The target is an HTH MerR-type domain-containing protein: MTAGTPLGRIDDDDYPAYTMGRAAEMLGTTPAFLRALGEARLITPLRSEGGHRRYSRYQLRIAARAREMVDQGTAIEAACRIIILEDQLEEAQRINEELRSGGAEASGDSSGSGRPAR

The starting design is a 78-residue minibinder: SIRLLAEYEEEDGIRLYEVAAPERRLSFMLYVDQETGRAKVYIEGPDGEELSAIEEDLPPNPSPADVVALVRRLVRRQ

Here is the predicted structure of the unmutated complex.
Amino acid sequence: MTAGTPLGRIDDDDYPAYTMGRAAEMLGTTPAFLRALGEARLITPLRSEGGHRRYSRYQLRIAARAREMVDQGTAIEAACRIIILEDQLEEAQRINEELRSGGAEASGDSSGSGRPAR
Amino acid sequence: SIRLLAEYEEEDGIRLYEVAAPERRLSFMLYVDQETGRAKVYIEGPDGEELSAIEEDLPPNPSPADVVALVRRLVRRQ
């Protein structure tokens, strides 16, 4: 065991675990595709402990959504914008549903500074 | 000296290791199947460019020390 071994855990979808080459292999795509997603501001690579460019598991899921759309004929910039809008819509719908569900109560479920979880 | 920088456990029994070899200006990212010891190794240069991607074998259920020893062997080949 090397001294000072840092430990990450499996439940951190945001941990910068994957090199560009590994990410491209796992997605069945190319490093060029991943760079294009960065240029479109959909995915910005993170940095490892060593300062090297890495992707998280969450980012791989986003990239997979983009790849599928592009494979079906959507231009890459449009695919990225659609994914961003879909995520924003989903969040707005969740908030709206919580407001409808909680509309009978006089006060919120959480502290006044926080919104309800979900 | 060769140093383990990070270790991350992924689903399906894969564990990830980042190992630095700063005297050779190399970085190793290893994705190791814990059940079999099979490893995919990505070797990066000082500018983050991927120099090679290779497969290597470790003992099943390898320790972090086994991973560092593998990297030490790979550095000697470079």

The binder lays a four-stranded sheet against the target. Its first strand runs along target residues P6 to I10, while the other strands cover A17 to E25 and reach toward S48 to R54. Every effect on binding described here is predicted by computation, as are the structures; nothing is measured. Each design mutates the incumbent, the best binder so far.

## E9A and M29D

Binder E9 makes a backbone hydrogen bond with target I10, and binder M29 rests on target T19 and R54. What do E9A and M29D do together?

The modelled interaction gets much weaker, and no reliable pose emerges. Aspartate may be too short and charged to replace methionine's packing, though E9A could also contribute.

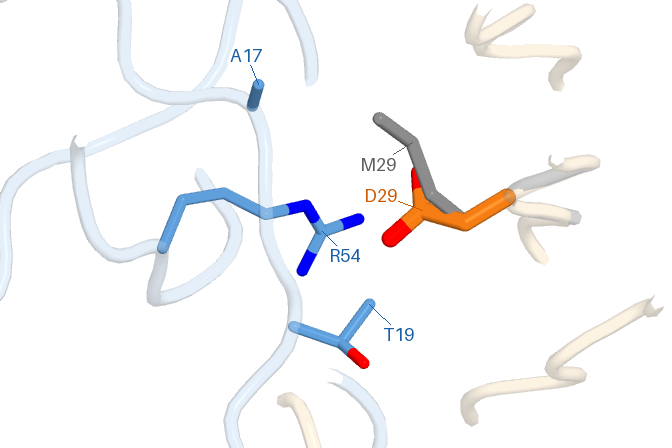
M29D laid onto the earlier pose near target A17, T19 and R54, with the old side chain gray, the new one orange and target residues blue. In every panel, a dashed line is a polar contact in that particular model; the description keeps to bonds found in a majority of the models.

## E9D and Q34A

What if E9D shortens that same glutamate, while Q34A trims a loop residue with no steady target contact?

The calculation favors the pair, which becomes the incumbent. D9 only grazes target L7 to I10. Binder E11 gains a salt bridge to target R57, while binder E18 loses a hydrogen bond to the target's E49 backbone. The new bridge may explain the gain, but neither mutation can claim it alone.

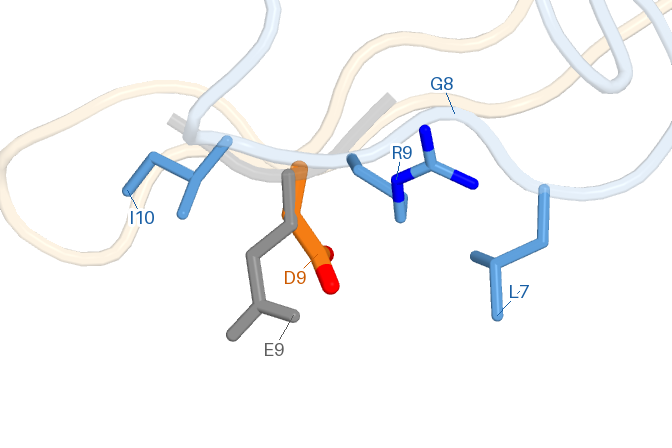
E9D beside target L7, G8, R9 and I10.

## G48A

Binder G48, in a loop, just brushes target H52. Does G48A help by adding a methyl group?

The modelled interaction gets weaker, so glycine stays. A48 does pack against H52, and the contacts leave the loss unexplained.

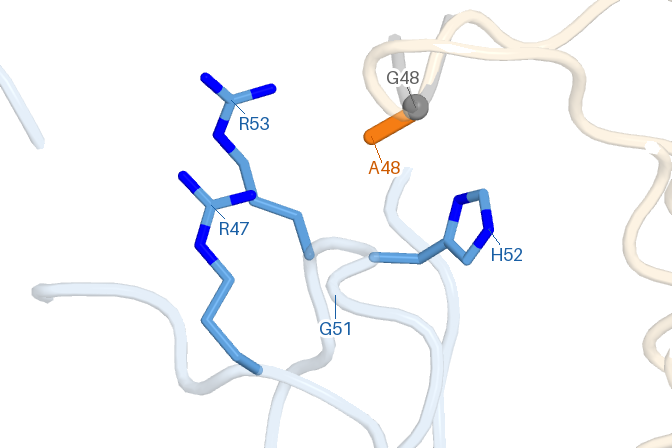
G48A near target R47, G51, H52 and R53.

## E18R

Binder E18, on the second strand, hydrogen-bonds to target S48 and the backbone of G50. Can E18R take over?

The calculation strongly disfavors it and finds no dependable pose. Arginine probably fails to replace a hydrogen-bond acceptor, and it brings positive charge near target R54.

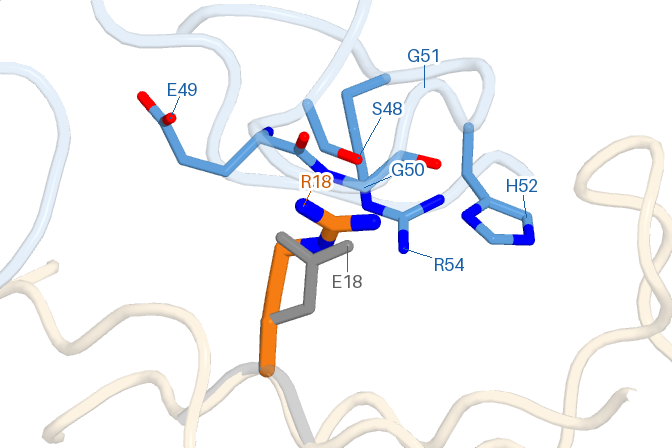
E18R laid onto the earlier pose near target S48 to H52 and R54.

## D33N and G48A

Binder D33 has no lasting target contact, and G48 still skims target H52. How does D33N fare alongside G48A?

The modelled interaction gets far weaker, with no trustworthy placement. Alanine was already unfavorable in this background; the contacts do not show what removing D33's charge adds.

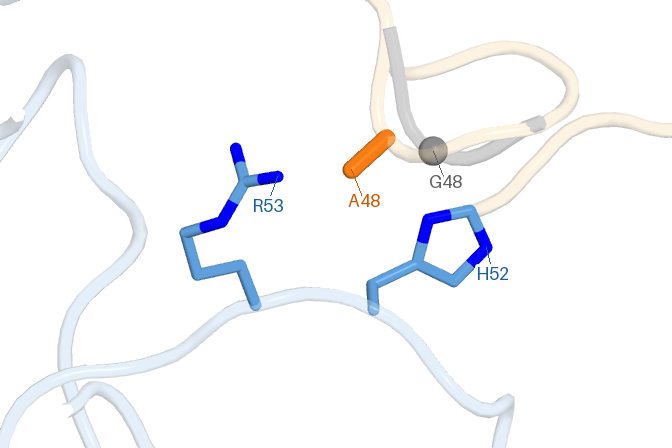
G48A near target H52 and R53.

## E10L and V68I

Binder E10 packs on and hydrogen-bonds to target Y18, and forms a salt bridge with R22. V68, in the binder's helix, makes no steady target contact. What follows from E10L and V68I?

The modelled interaction gets stronger, and both are carried forward. L10 keeps only the packing on Y18, I68 stays off the interface, and binder Y8 loses contacts with target D12 and A17. Leucine may suit the aromatic ring better, or isoleucine may steady the fold.

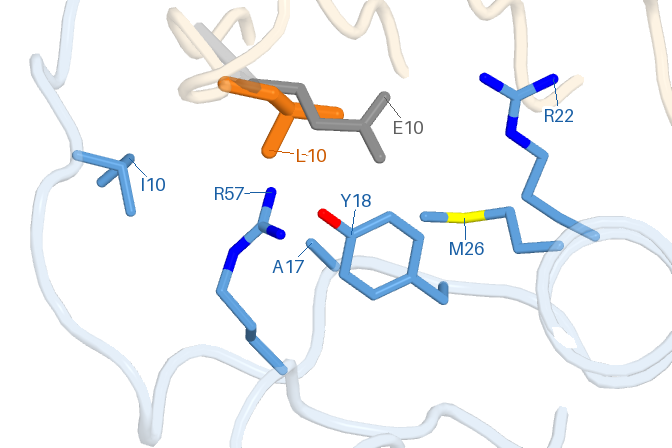
E10L among target I10, A17, Y18, R22 and R57.

## E7R and Y42D

Binder E7 now has no regular partner, while Y42 lies on target G21 and R22 and hydrogen-bonds to E25. Are E7R and Y42D accepted?

They are heavily disfavored by the calculation, which yields no convincing pose. Aspartate likely forfeits the ring's packing and repels E25, although E7R may share the blame.

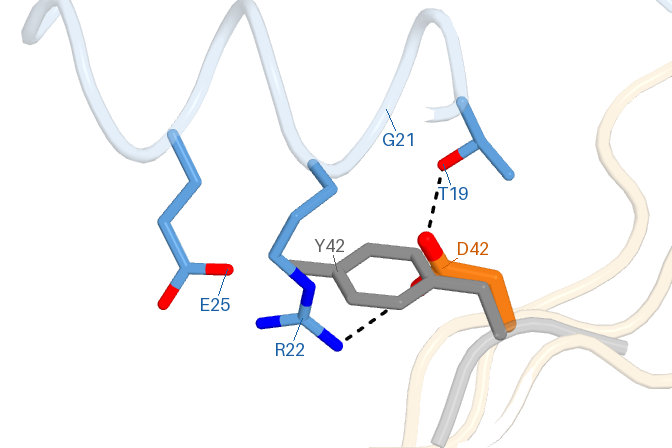
Y42D near target T19, G21, R22 and E25.

## Y31R and Y42W

Binder Y31 hydrogen-bonds to the target backbone at A17 and T19 and packs on Y18 and R22. Y42 meets target G21, R22 and E25. What about Y31R with Y42W?

The modelled interaction gets much weaker, and the pose becomes uncertain. Both tyrosine hydroxyls are gone and a positive charge lands near target R22, any of which could matter.

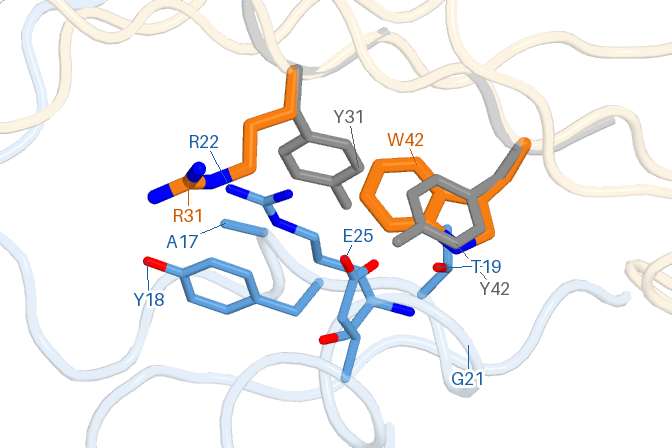
Y31R and Y42W laid onto the earlier pose near target A17, Y18, T19, G21, R22 and E25.

## L5A and L10F

Binder L5 no longer holds a steady contact, and L10 leans on target Y18. How do L5A and L10F compare?

The calculation disfavors them by a wide margin and settles on no pose. Phenylalanine may crowd Y18, or alanine may loosen the binder's first strand.

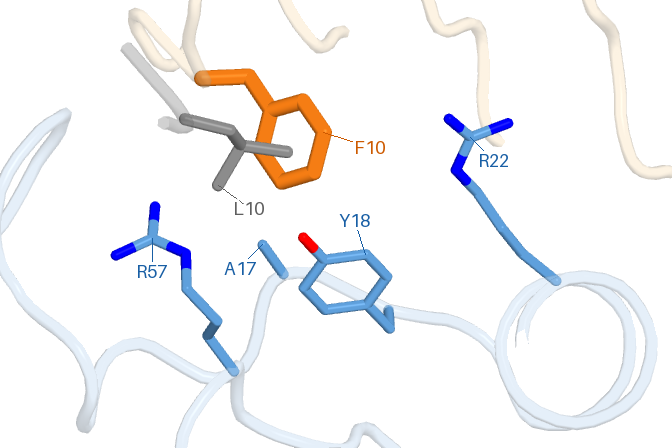
L10F near target A17, Y18, R22 and R57.

## L5I and E44T

Binder E44 packs on target H52 and forms a salt bridge with R54. What happens when E44T joins L5I, at a position without a steady partner?

The modelled interaction gets far weaker, leaving no credible pose. Threonine cannot make the salt bridge, a plausible cause, but L5I is not tested separately.

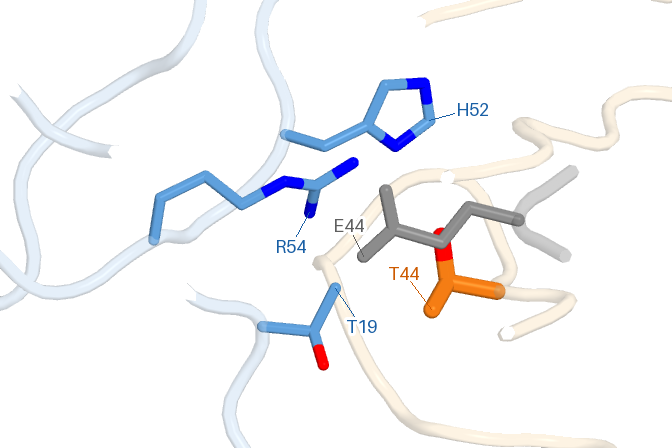
E44T near target T19, H52 and R54.

## A6W

Binder A6 makes only glancing contact with target Y15. What does the much larger ring of A6W do?

It is sharply disfavored by the calculation. W6 still hardly reaches Y15, so the bulk buys no packing, though the contacts do not explain so large a loss.

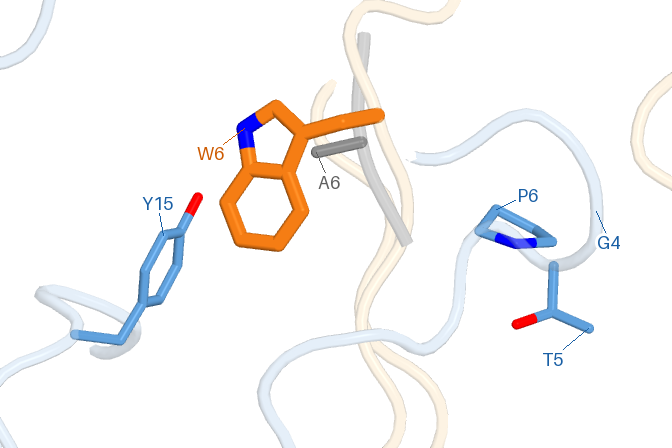
A6W near target G4, T5, P6 and Y15.

## G48A with L10 and I68

In the present incumbent, binder G48 lightly touches target G51 and H52. What does G48A do here?

The modelled interaction gets much stronger, and this becomes the incumbent. A48 packs against both residues. Since the same mutation was unfavorable before E10L and V68I, its value depends on the background, perhaps through how the loop is seated.

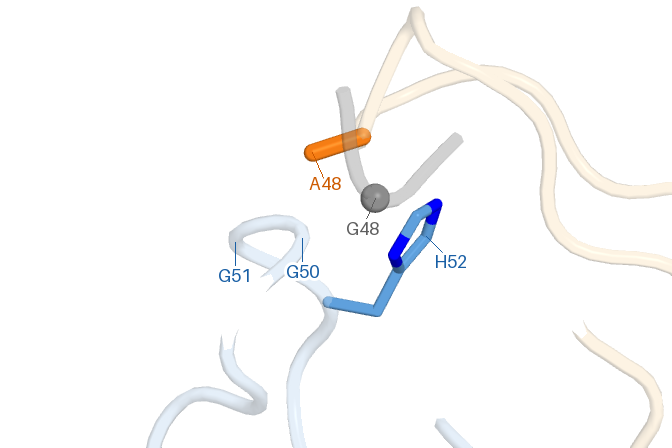
G48A beside target G50, G51 and H52.

## E11W

Binder E11 packs against target R57 and forms a salt bridge with it. Can E11W stand in?

The modelled interaction is about unchanged, and the incumbent keeps E11. W11 packs on target I10 and R57, which may offset the lost charge pairing.

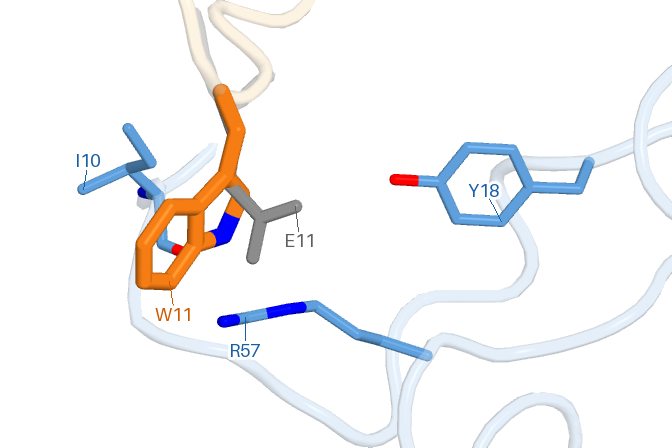
E11W near target I10, Y18 and R57.

## Y31V and E44Y

Binder Y31 contacts target A17 to T19 and R22, while E44 engages target H52 and R54. Where do Y31V and E44Y lead?

The calculation strongly disfavors the pair, and no pose is reliable. Valine cannot make tyrosine's side-chain hydrogen bonds, and tyrosine lacks glutamate's charge, so two anchors probably go at once.

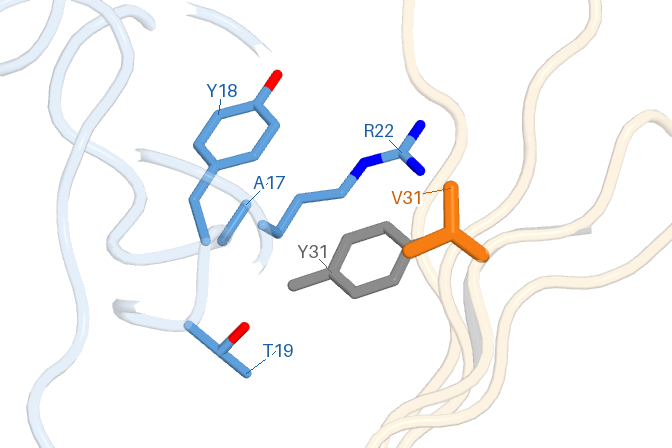
Y31V laid onto the earlier pose near target A17, Y18, T19 and R22.

## E11P and A48F

Binder E11 pairs with target R57, and A48 sits against target G51 and H52. What comes of E11P with A48F?

The modelled interaction gets far weaker, and the binder shifts. P11 merely brushes target Y15, F48 grazes target G21, R22 and E25, and binder G45 loses its backbone hydrogen bond to H52. Proline may distort the strand, and phenylalanine may overfill alanine's spot.

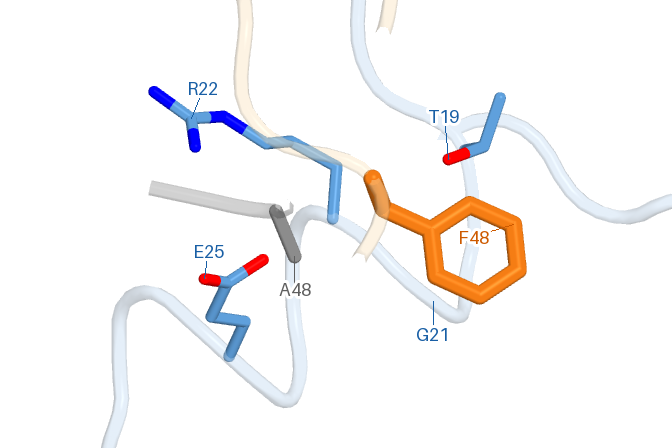
A48F near target T19, G21, R22 and E25, with the old binder laid onto the new pose.

## D9V and Y31W

Binder D9 skims target R9 and I10, and Y31 holds target A17 to T19 and R22. How are D9V and Y31W received?

They are strongly disfavored by the calculation, with no well-defined pose. Tryptophan is aromatic but bulkier and lacks the hydroxyl, which may matter, as may losing D9's charge near target R9.

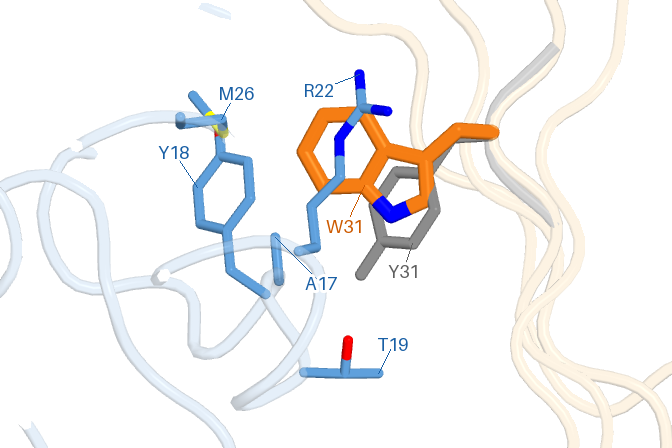
Y31W laid onto the earlier pose near target A17, Y18, T19, R22 and M26.

## What the target wants

The best design carries E9D, E10L, Q34A, G48A and V68I, and is predicted to bind far better than the start: SIRLLAEYDLEDGIRLYEVAAPERRLSFMLYVDAETGRAKVYIEGPDAEELSAIEEDLPPNPSPADVIALVRRLVRRQ

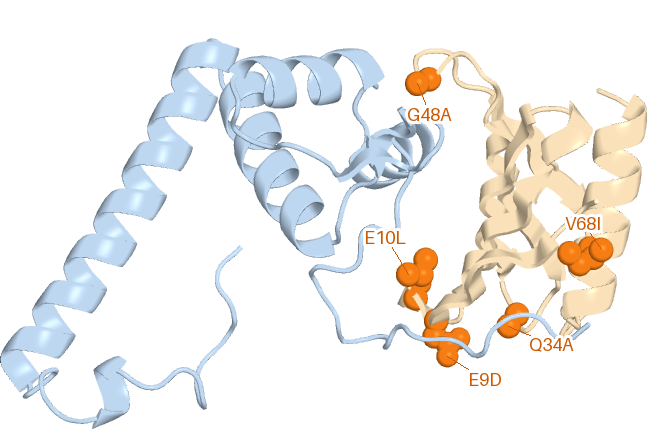
The final complex, with the target pale blue, the binder pale orange and side chains that differ from the start as orange spheres.

The predictions favor a nonpolar and aromatic center: binder L10 on target Y18, M29 on T19 and R54, Y31 bonded to the A17 and T19 backbone, and Y42 against G21, R22 and E25. Every design replacing M29, Y31 or Y42 fares much worse, although each carries a second mutation.

Around that center, the models favor complementary charges. Binder E18 and E44 pair with target R54, E49 with R35 and R53, and K40 with E25. Binder E11 pairs with target R57, where tryptophan does about as well. In the binder's loop, a small alanine at 48 is favored against target G51 and H52, but only in the background containing L10 and I68.

The calculations argue against arginine at binder position 18 and tryptophan at 6. Less certainly, they discourage removing the acid at 44, placing phenylalanine at 10 or 48, and putting proline at 11.